# Reshaping a minibinder against an acylhydrolase

The surface in question lies mostly near the N-terminus of the target, an acylhydrolase from organismal metagenomes. A hydrophobic strand leads into a polar turn and loop, then into a helix bearing asparagine, methionine and leucine side chains.

Target sequence: MVILAGINDIAQNQGPISLENTFGNIVSMCELAEHNGIRVVLCSVLPCDRFSWRPEIAPAEKVRALNALLREYAARQGIVYVDYHSAFDNGQGGLDAHFSEDGCHPTLYGYTLMEPMVVKGINKALRTRKERYTTPTPAL

Starting 68-residue minibinder: RDEEELLALAELLAPAFRKLFPDASYEYDSESETVVIKVRSPRYRPVFYALRYLGRGVFAVDVYAARS

Here is the predicted structure of the unmutated complex.
């Protein structure tokens, strides 16, 4: 399970939400996946320094704050973490035009660069999970 | 094919969500090839988990809160 989430809540596309609730919702999916024997690849939120449809929001600090929570959580739980933010940051918390036309959504070129990173993360997660799949939990 | 994998995942996850949130439900949207799990609590805004199948046993998940 690859989780790349949080930017829609930071943009308030469905209304305001606290950063803690955004993080809590992501953690809930991670916990449910892990409890059901589904390995998780947790991705950082891509850099974003503006939303063209909601320019009153300044997302770069919120993205950074959410990513700090996600990174710490993944490290504590032994969850594979894919750090798109560090890889794509233009130095100011945003995306260059080559990677996004609107500063938030990746171009096809952006996605082609993201794909190898997530494939490495998936392979790492599956290597760890392989032993758990071949030895079912006795409680079942 | 993708629908079958997504529905199988939803059937696995929905009962787990219902232990904590009894009103959790899911719907499949064939146009976007997405299963959306809606989690509703009396005390919180509904949360949507959007699941897409990437092939080879891999799922992508997006998470967002809904307006009430």
């Amino acid at each position: 399970m690859v989780i790349l989430a949080g930017i829609n809540d930071i943009a308030q596309n469905q209304g305001p939400i606290s950063l803690e609730n955004t993080f809590g919702n992501i953690v809930s999916m991670c916990e449910l996946a892990e409890h059901n024997g589904i390995r998780v690849v947790l991705c950082s939120v891509l850099p974003c320094d503006r939303f063209s449809w909601r320019p009153e929001i300044a997302p770069a600090e919120k993205v950074r704050a959410l990513n700090a929570l996600l990174r710490e959580y993944a490290a504590r739980q032994g969850i594979v973490y894919v750090d798109y933010h560090s890889a794509f940051d233009n130095g100011q918390g945003g995306l260059d035009a080559h990677f996004s036309e609107d500063g938030c959504h990746p171009t096809l070129y952006g996605y082609t660069l993201m794909e190898p990173m997530v494939v490495k993360g998936i392979n790492k997660a599956l290597r760890t999970r392989k032993e758990r799949y071949t030895t079912p939990t006795p409680a079942l | 094919r993708d629908e079958e994998e997504l529905l199988a995942l939803a059937e696995l996850l929905a009962p787990a969500f219902r232990k904590l949130f009894p009103d959790a439900s899911y719907e499949y949207d064939s146009e976007s090839e997405t299963v959306v799990i809606k989690v509703r609590s009396p005390r919180y805004r509904p949360v949507f988990y959007a699941l897409r199948y990437l092939g080879r046993g891999v799922f992508a998940v997006d998470v967002y809160a809904a307006r009430s």

All structures and binding outcomes here are predicted, not measured. Each mutant is made from, and compared with, the parent sequence, meaning the best binder so far.

## 1. Val63 to Gln

Val63 sits in the binder's fourth strand, with no assignable contacts because the starting design does not dock reliably. If Gln is engineered in here, the target is predicted to find the binder a looser partner. The mutant has no reliable placement either, so contacts cannot explain this. Val63 stays.

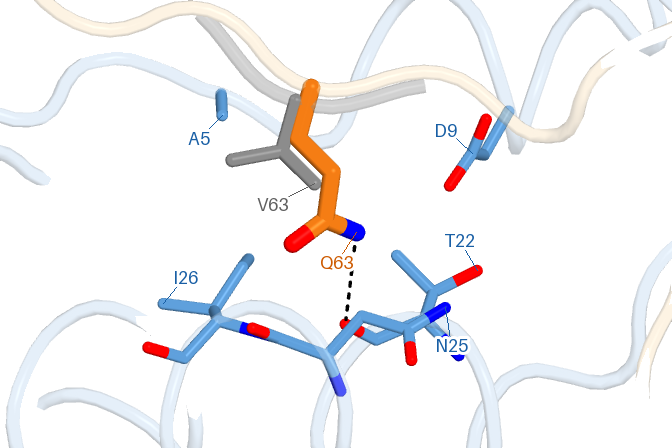
Binder Val63 to Gln near target Ala5, Asn25 and Ile26, with the old side chain gray, the new one orange and target residues blue. Dashes in these pictures mark polar contacts in a single prediction; only those that persist from model to model count as bonds in the text.

## 2. Arg1 to Ser, Ser25 to Asp, Arg67 to Pro

These replacements fall in the two terminal loops and first strand of the still unplaced binder. Compared with the parent sequence, the mutant's predicted binding is judged better, and all three are kept. The binder now docks, with Pro67 against target Gln14. The other two make no lasting contact, but the credit cannot be divided.

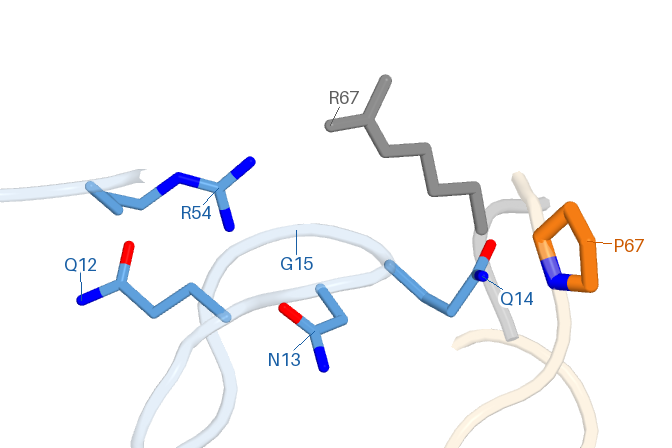
Binder Arg67 to Pro near target Asn13, Gln14 and Gly15.

## 3. Leu20 to Lys

Leu20, in the binder's helix, has no steady partner on the target. Introducing Lys raises the predicted affinity, and it is carried forward. Lys20 finds no partner either, and binder Leu13 leaves target Leu32, so the contacts do not explain the gain.

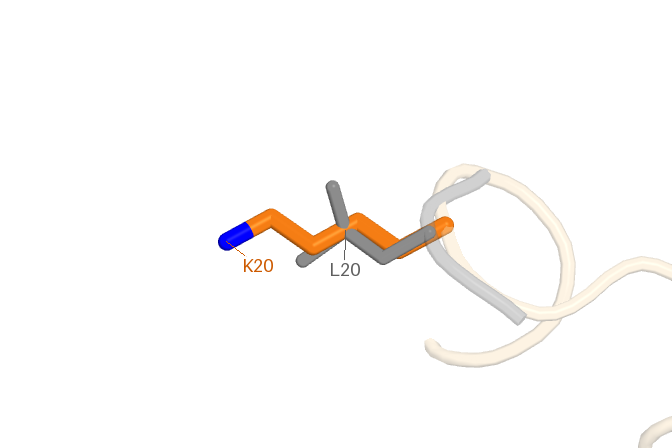
Binder Leu20 to Lys, with no target residue near enough to draw.

## 4. Val63 to Ala

In the docked binder, Val63 rests against target Ala5, Asn25 and Ile26. In the Ala mutant, the modelled hold on the target is stronger, making this the parent sequence. Ala63 only grazes target Ala5, Gly6 and Asp9, but binder Leu13 regains target Leu32, while binder Tyr44 and the Arg45 backbone engage target Asn21. A smaller side chain may let the surrounding interface settle closer.

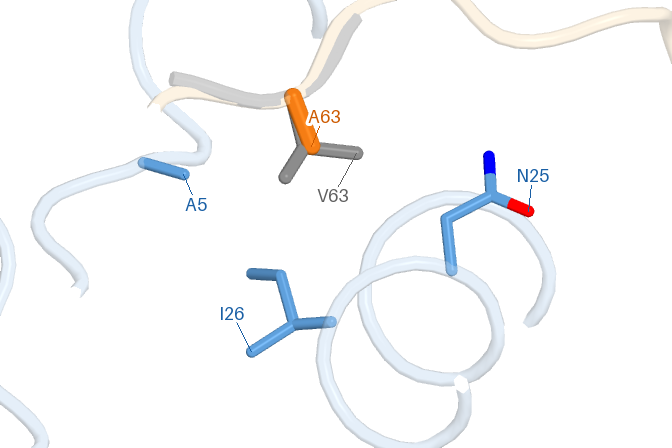
Binder Val63 to Ala beside target Ala5, Asn25 and Ile26.

## 5. Leu9 to Asp, Phe59 to Ile, Tyr64 to Asp

Leu9 of the binder's helix brushes target Met1 and Ile38. In the fourth strand, Phe59 pairs its backbone with target Val2, and Tyr64 skims target Asn8 and Asp9. With these replacements, predicted binding weakens sharply, and they are dropped. No reliable docking remains. Carboxylates beside hydrophobic residues and near target Asp9 are plausible causes, though no replacement is tested alone.

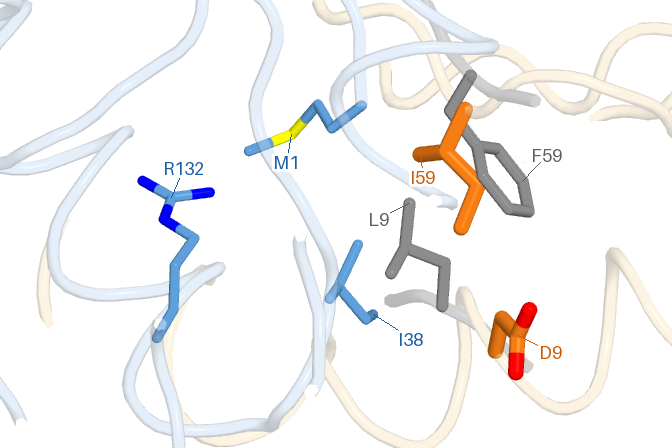
Binder Phe59 to Ile and Leu9 to Asp, with target Met1, Ile38 and Arg132.

## 6. Val61 to Phe

Val61, in the binder's fourth strand, hydrogen-bonds backbone to backbone with target Val2 and Leu4 and nestles against target Met1 and Met29. Once it becomes Phe, the binder is expected to grip far more loosely, so Val stays. The backbone bonds survive and Phe61 meets target Ala5 and Met29, but the binder shifts. Despite new contacts elsewhere, its helix loses packing on target Met29 and Leu32. The ring is probably too bulky.

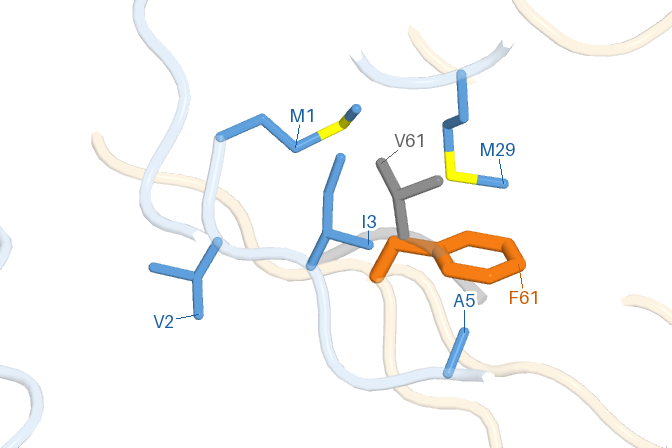
Binder Val61 to Phe among target Met1, Val2, Ala5 and Met29.

## 7. Arg56 to Asp, Ala63 to Val, Tyr64 to Phe

Binder loop residue Arg56 has no steady contact, while Ala63 and Tyr64 lightly touch the region around target Asp9. If these replacements are built in, the target is predicted to find a looser partner, and none is kept. Asp56 and Phe64 behave much like their predecessors. Val63 recovers its old packing, while the Leu13 contact and Arg45 backbone bond gained in mutant 4 disappear, casting suspicion on the valine without isolating it.

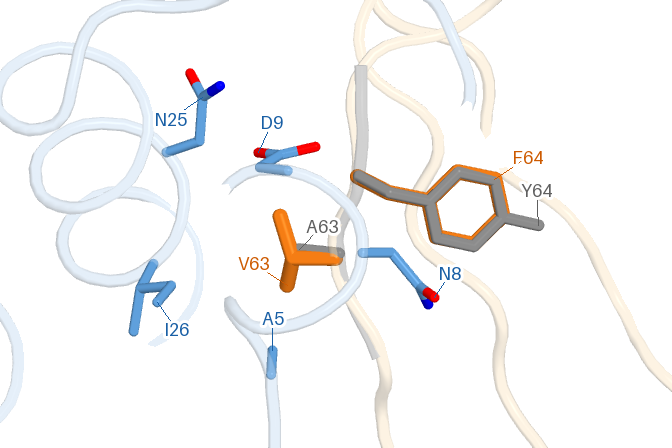
Binder Ala63 to Val and Tyr64 to Phe near target Ala5, Asn8, Asp9 and Asn25.

## 8. Val58 to Ile, Ala60 to Glu, Val61 to Ile

Along the binder's fourth strand, Val58 contacts target Ile122, Ala60 grazes target Val2, and Val61 lies against target Met1 and Met29. Set against the parent sequence, the mutant's computed binding is far worse, and it is discarded. The binder no longer docks convincingly. Crowding at position 61 or a charge beside target Val2 could be responsible.

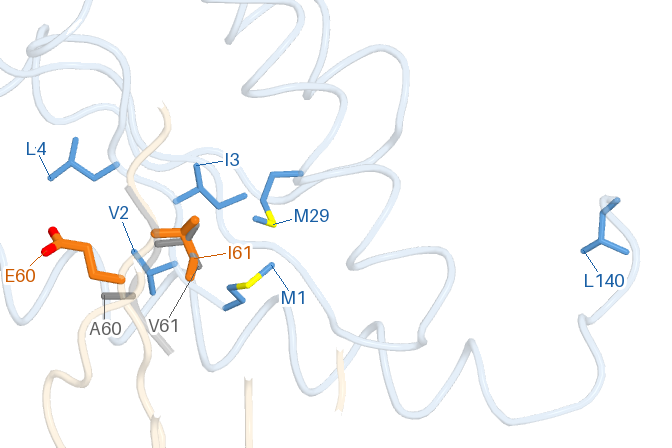
Binder Val61 to Ile and Ala60 to Glu beside target Met1, Val2, Leu4 and Met29.

## 9. Arg45 to Glu

Arg45, in the binder's third strand, hydrogen-bonds to the backbone of target Gln14, Gly15 and Pro16, and through its own backbone to target Asn21. Introducing Glu greatly lowers the predicted affinity, so Arg stays. Glu45 makes no lasting contact, presumably because a carboxylate cannot donate hydrogen bonds to the loop's carbonyls.

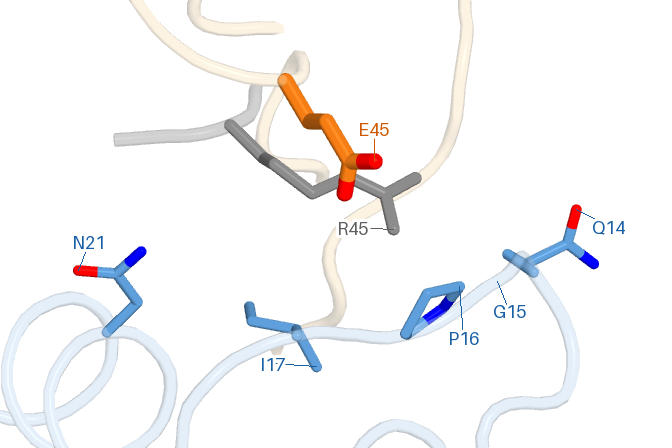
Binder Arg45 to Glu near target Gln14, Gly15, Pro16 and Asn21.

## 10. Tyr44 to Glu, Ala60 to Leu

Tyr44, in the binder's third strand, leans on target Asn21, and Ala60 just reaches target Val2. In this mutant the modelled hold is stronger, and both replacements are kept. Glu44 retains the Asn21 contact and hydrogen-bonds to target Ser18, while Leu60 sits against Val2. Binder Arg43 also engages target Asn21 and Gly24, although Leu13 loses target Met29 and Arg45 its bond to Asn21. Either fuller hydrophobic cover or the new polar contacts could account for the gain.

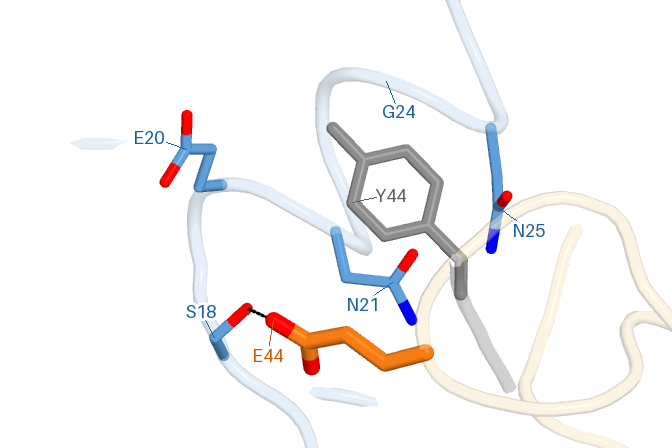
Binder Tyr44 to Glu near target Ser18, Glu20 and Asn21.

## 11. Val47 to Ala, Arg56 to Gln, Ala65 to Phe

In the binder, third-strand Val47 contacts target Asn25, loop residue Arg56 has no steady partner, and the backbone of fourth-strand Ala65 bonds to target Asp9. With these replacements, predicted binding weakens greatly, and the parent sequence stands. Reliable docking is lost, perhaps through missing packing at position 47 or crowding at 65.

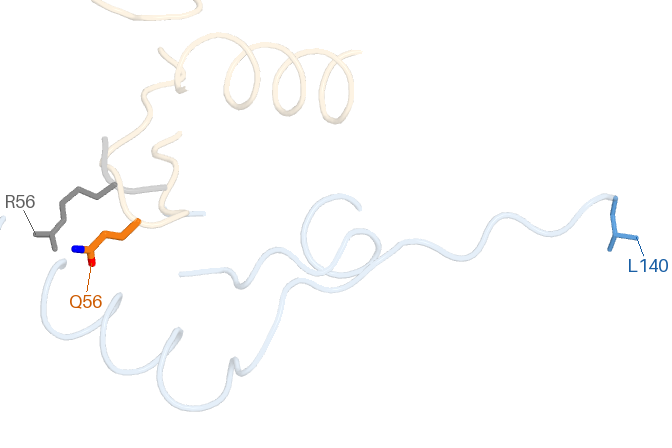
Binder Arg56 to Gln, with target Leu140.

## 12. Leu13 to Phe

Leu13 of the binder's helix lies against target Leu32. Once it is replaced by Phe, the binder is expected to grip more loosely, so Leu stays. Phe13 contacts target Ile38 instead, while binder Ala16 reaches target Asn36 and Lys20 reaches target Ser28 and Leu32. The ring may force a less suitable fit between the helices.

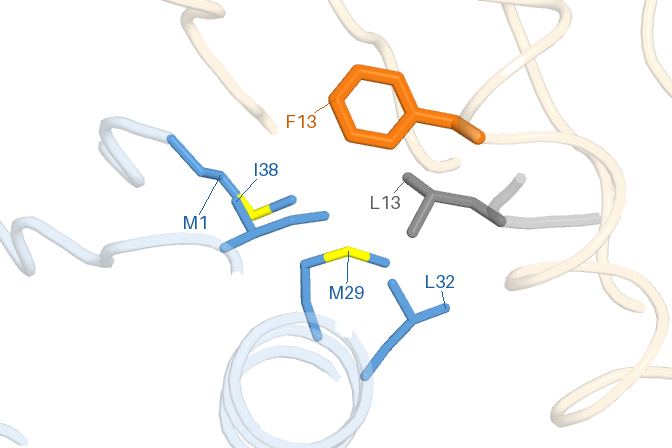
Binder Leu13 to Phe among target Met1, Met29, Leu32 and Ile38.

## 13. Ala66 to Ser

Ala66, in the binder's C-terminal loop, has no persistent target contact. If Ser is put here, the target is predicted to find a much looser partner, and Ala is retained. Ser66 brushes target Gln14. Binder Leu13 and Pro67 gain contacts, but Arg45 loses target Ile17 and Tyr64 loses target Asn8. These modest changes hardly explain so large a loss.

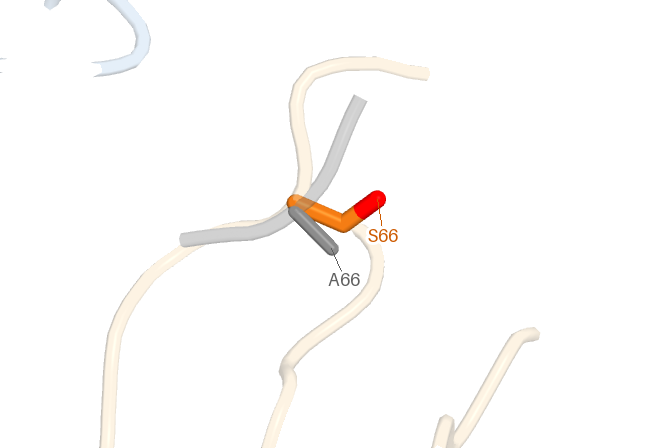
Binder Ala66 to Ser, with no target residue close enough to show.

## 14. Asp62 to Gly

Asp62, in the binder's fourth strand, rests on target Ala5 and hydrogen-bonds to target Asn8. Against the parent sequence, the Gly mutant's computed binding is judged far worse, so Asp stays. Gly62 only skims target Leu4 and Ala5. Binder Glu44 and Arg45 lose contacts, though Leu13 and Pro67 gain some. The missing hydrogen bond and a more flexible strand probably both contribute.

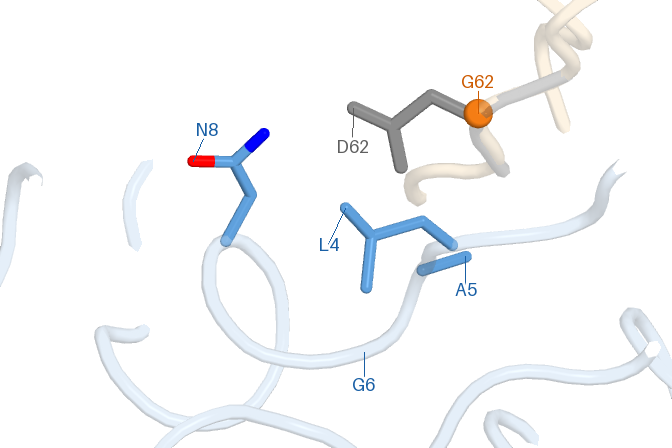
Binder Asp62 to Gly beside target Leu4, Ala5, Gly6 and Asn8.

## 15. Phe21 to Tyr

Phe21, in the loop after the binder's helix, makes no stable target contact. Introducing Tyr keeps the predicted affinity about the same, and the parent sequence stands. Binder Leu13 picks up target Met29, but Tyr21 remains unengaged, which likely makes its hydroxyl immaterial.

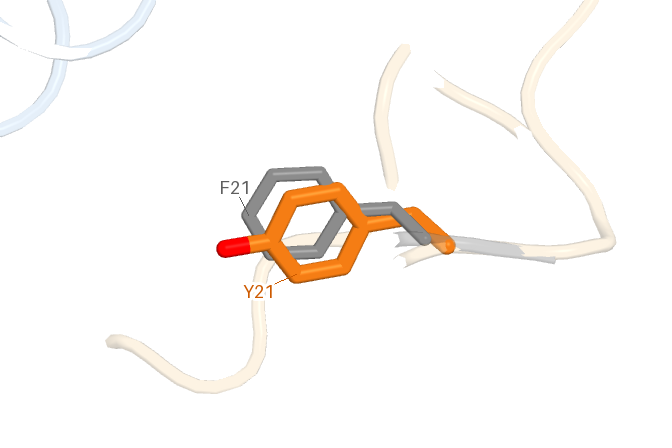
Binder Phe21 to Tyr, with no target residue in drawing range.

## 16. Glu5 to Arg, Leu9 to Met, Leu12 to Thr, Phe17 to Trp

Along the binder's helix, Glu5 has no steady contact, Leu9 grazes target Ile38, Leu12 meets target Asn36 and Ile38, and Phe17 covers target Met29 and Leu32. In this mutant the modelled hold is stronger, and all four are kept. Met9 settles on Ile38 and Trp17 extends to target Ser28, while Thr12 only brushes Ile38 and Arg5 stays unengaged. Binder Leu13 and Val61 gain target Met1 and Ile3, respectively, as Glu44 and Arg45 lose target Ser18 and Ile17. Broader hydrophobic packing is the likely reason, with no single replacement isolated.

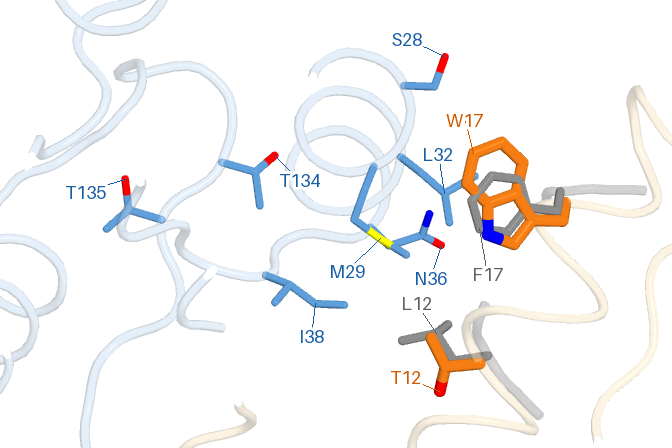
Binder Phe17 to Trp and Leu12 to Thr near target Ser28, Met29, Leu32, Asn36 and Ile38.

## What this target wants from a binder

Mutant 16 is the best design overall and also carries the replacements from mutants 2, 3, 4 and 10. Its interface is confidently modelled, and its predicted binding is far better than the starting design's.

Final sequence: SDEERLLAMAETLAPAWRKKFPDADYEYDSESETVVIKVRSPRERPVFYALRYLGRGVFLVDAYAAPS

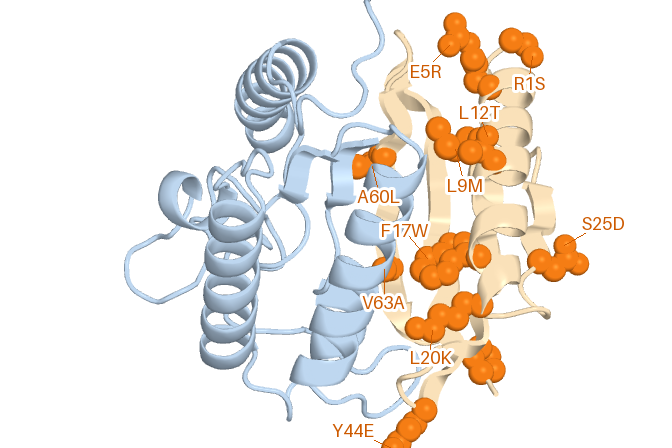
The final complex, with the target pale blue, the binder pale orange and side chains that differ from the start as orange spheres.

The predictions favor a binder strand that pairs with target Val2 and Leu4 through the backbone of positions 59 and 61. Along it, they prefer a compact Val61 against target Met1 and Met29, Asp62 bonding to target Asn8, and a small Ala63. Hydrophobic Val58 and Leu60 cover target Ile122 and Val2, though neither is tested alone.

On the polar side, the models favor hydrogen-bond donors: binder Arg45 serves the backbone of target Gln14 and Pro16, while binder Arg43 and Tyr49, never varied, bond to the target's helix. On the hydrophobic side, they favor binder Leu13 against target Leu32, with Met9 and Trp17, introduced together, extending the cover from target Ile38 to Ser28.

The predictions argue against Phe at binder positions 13 and 61, Glu at 45, Gly at 62 and, for unclear reasons, Ser at 66. Acidic side chains at 9 and 64 are also suspect, though tested only in combination.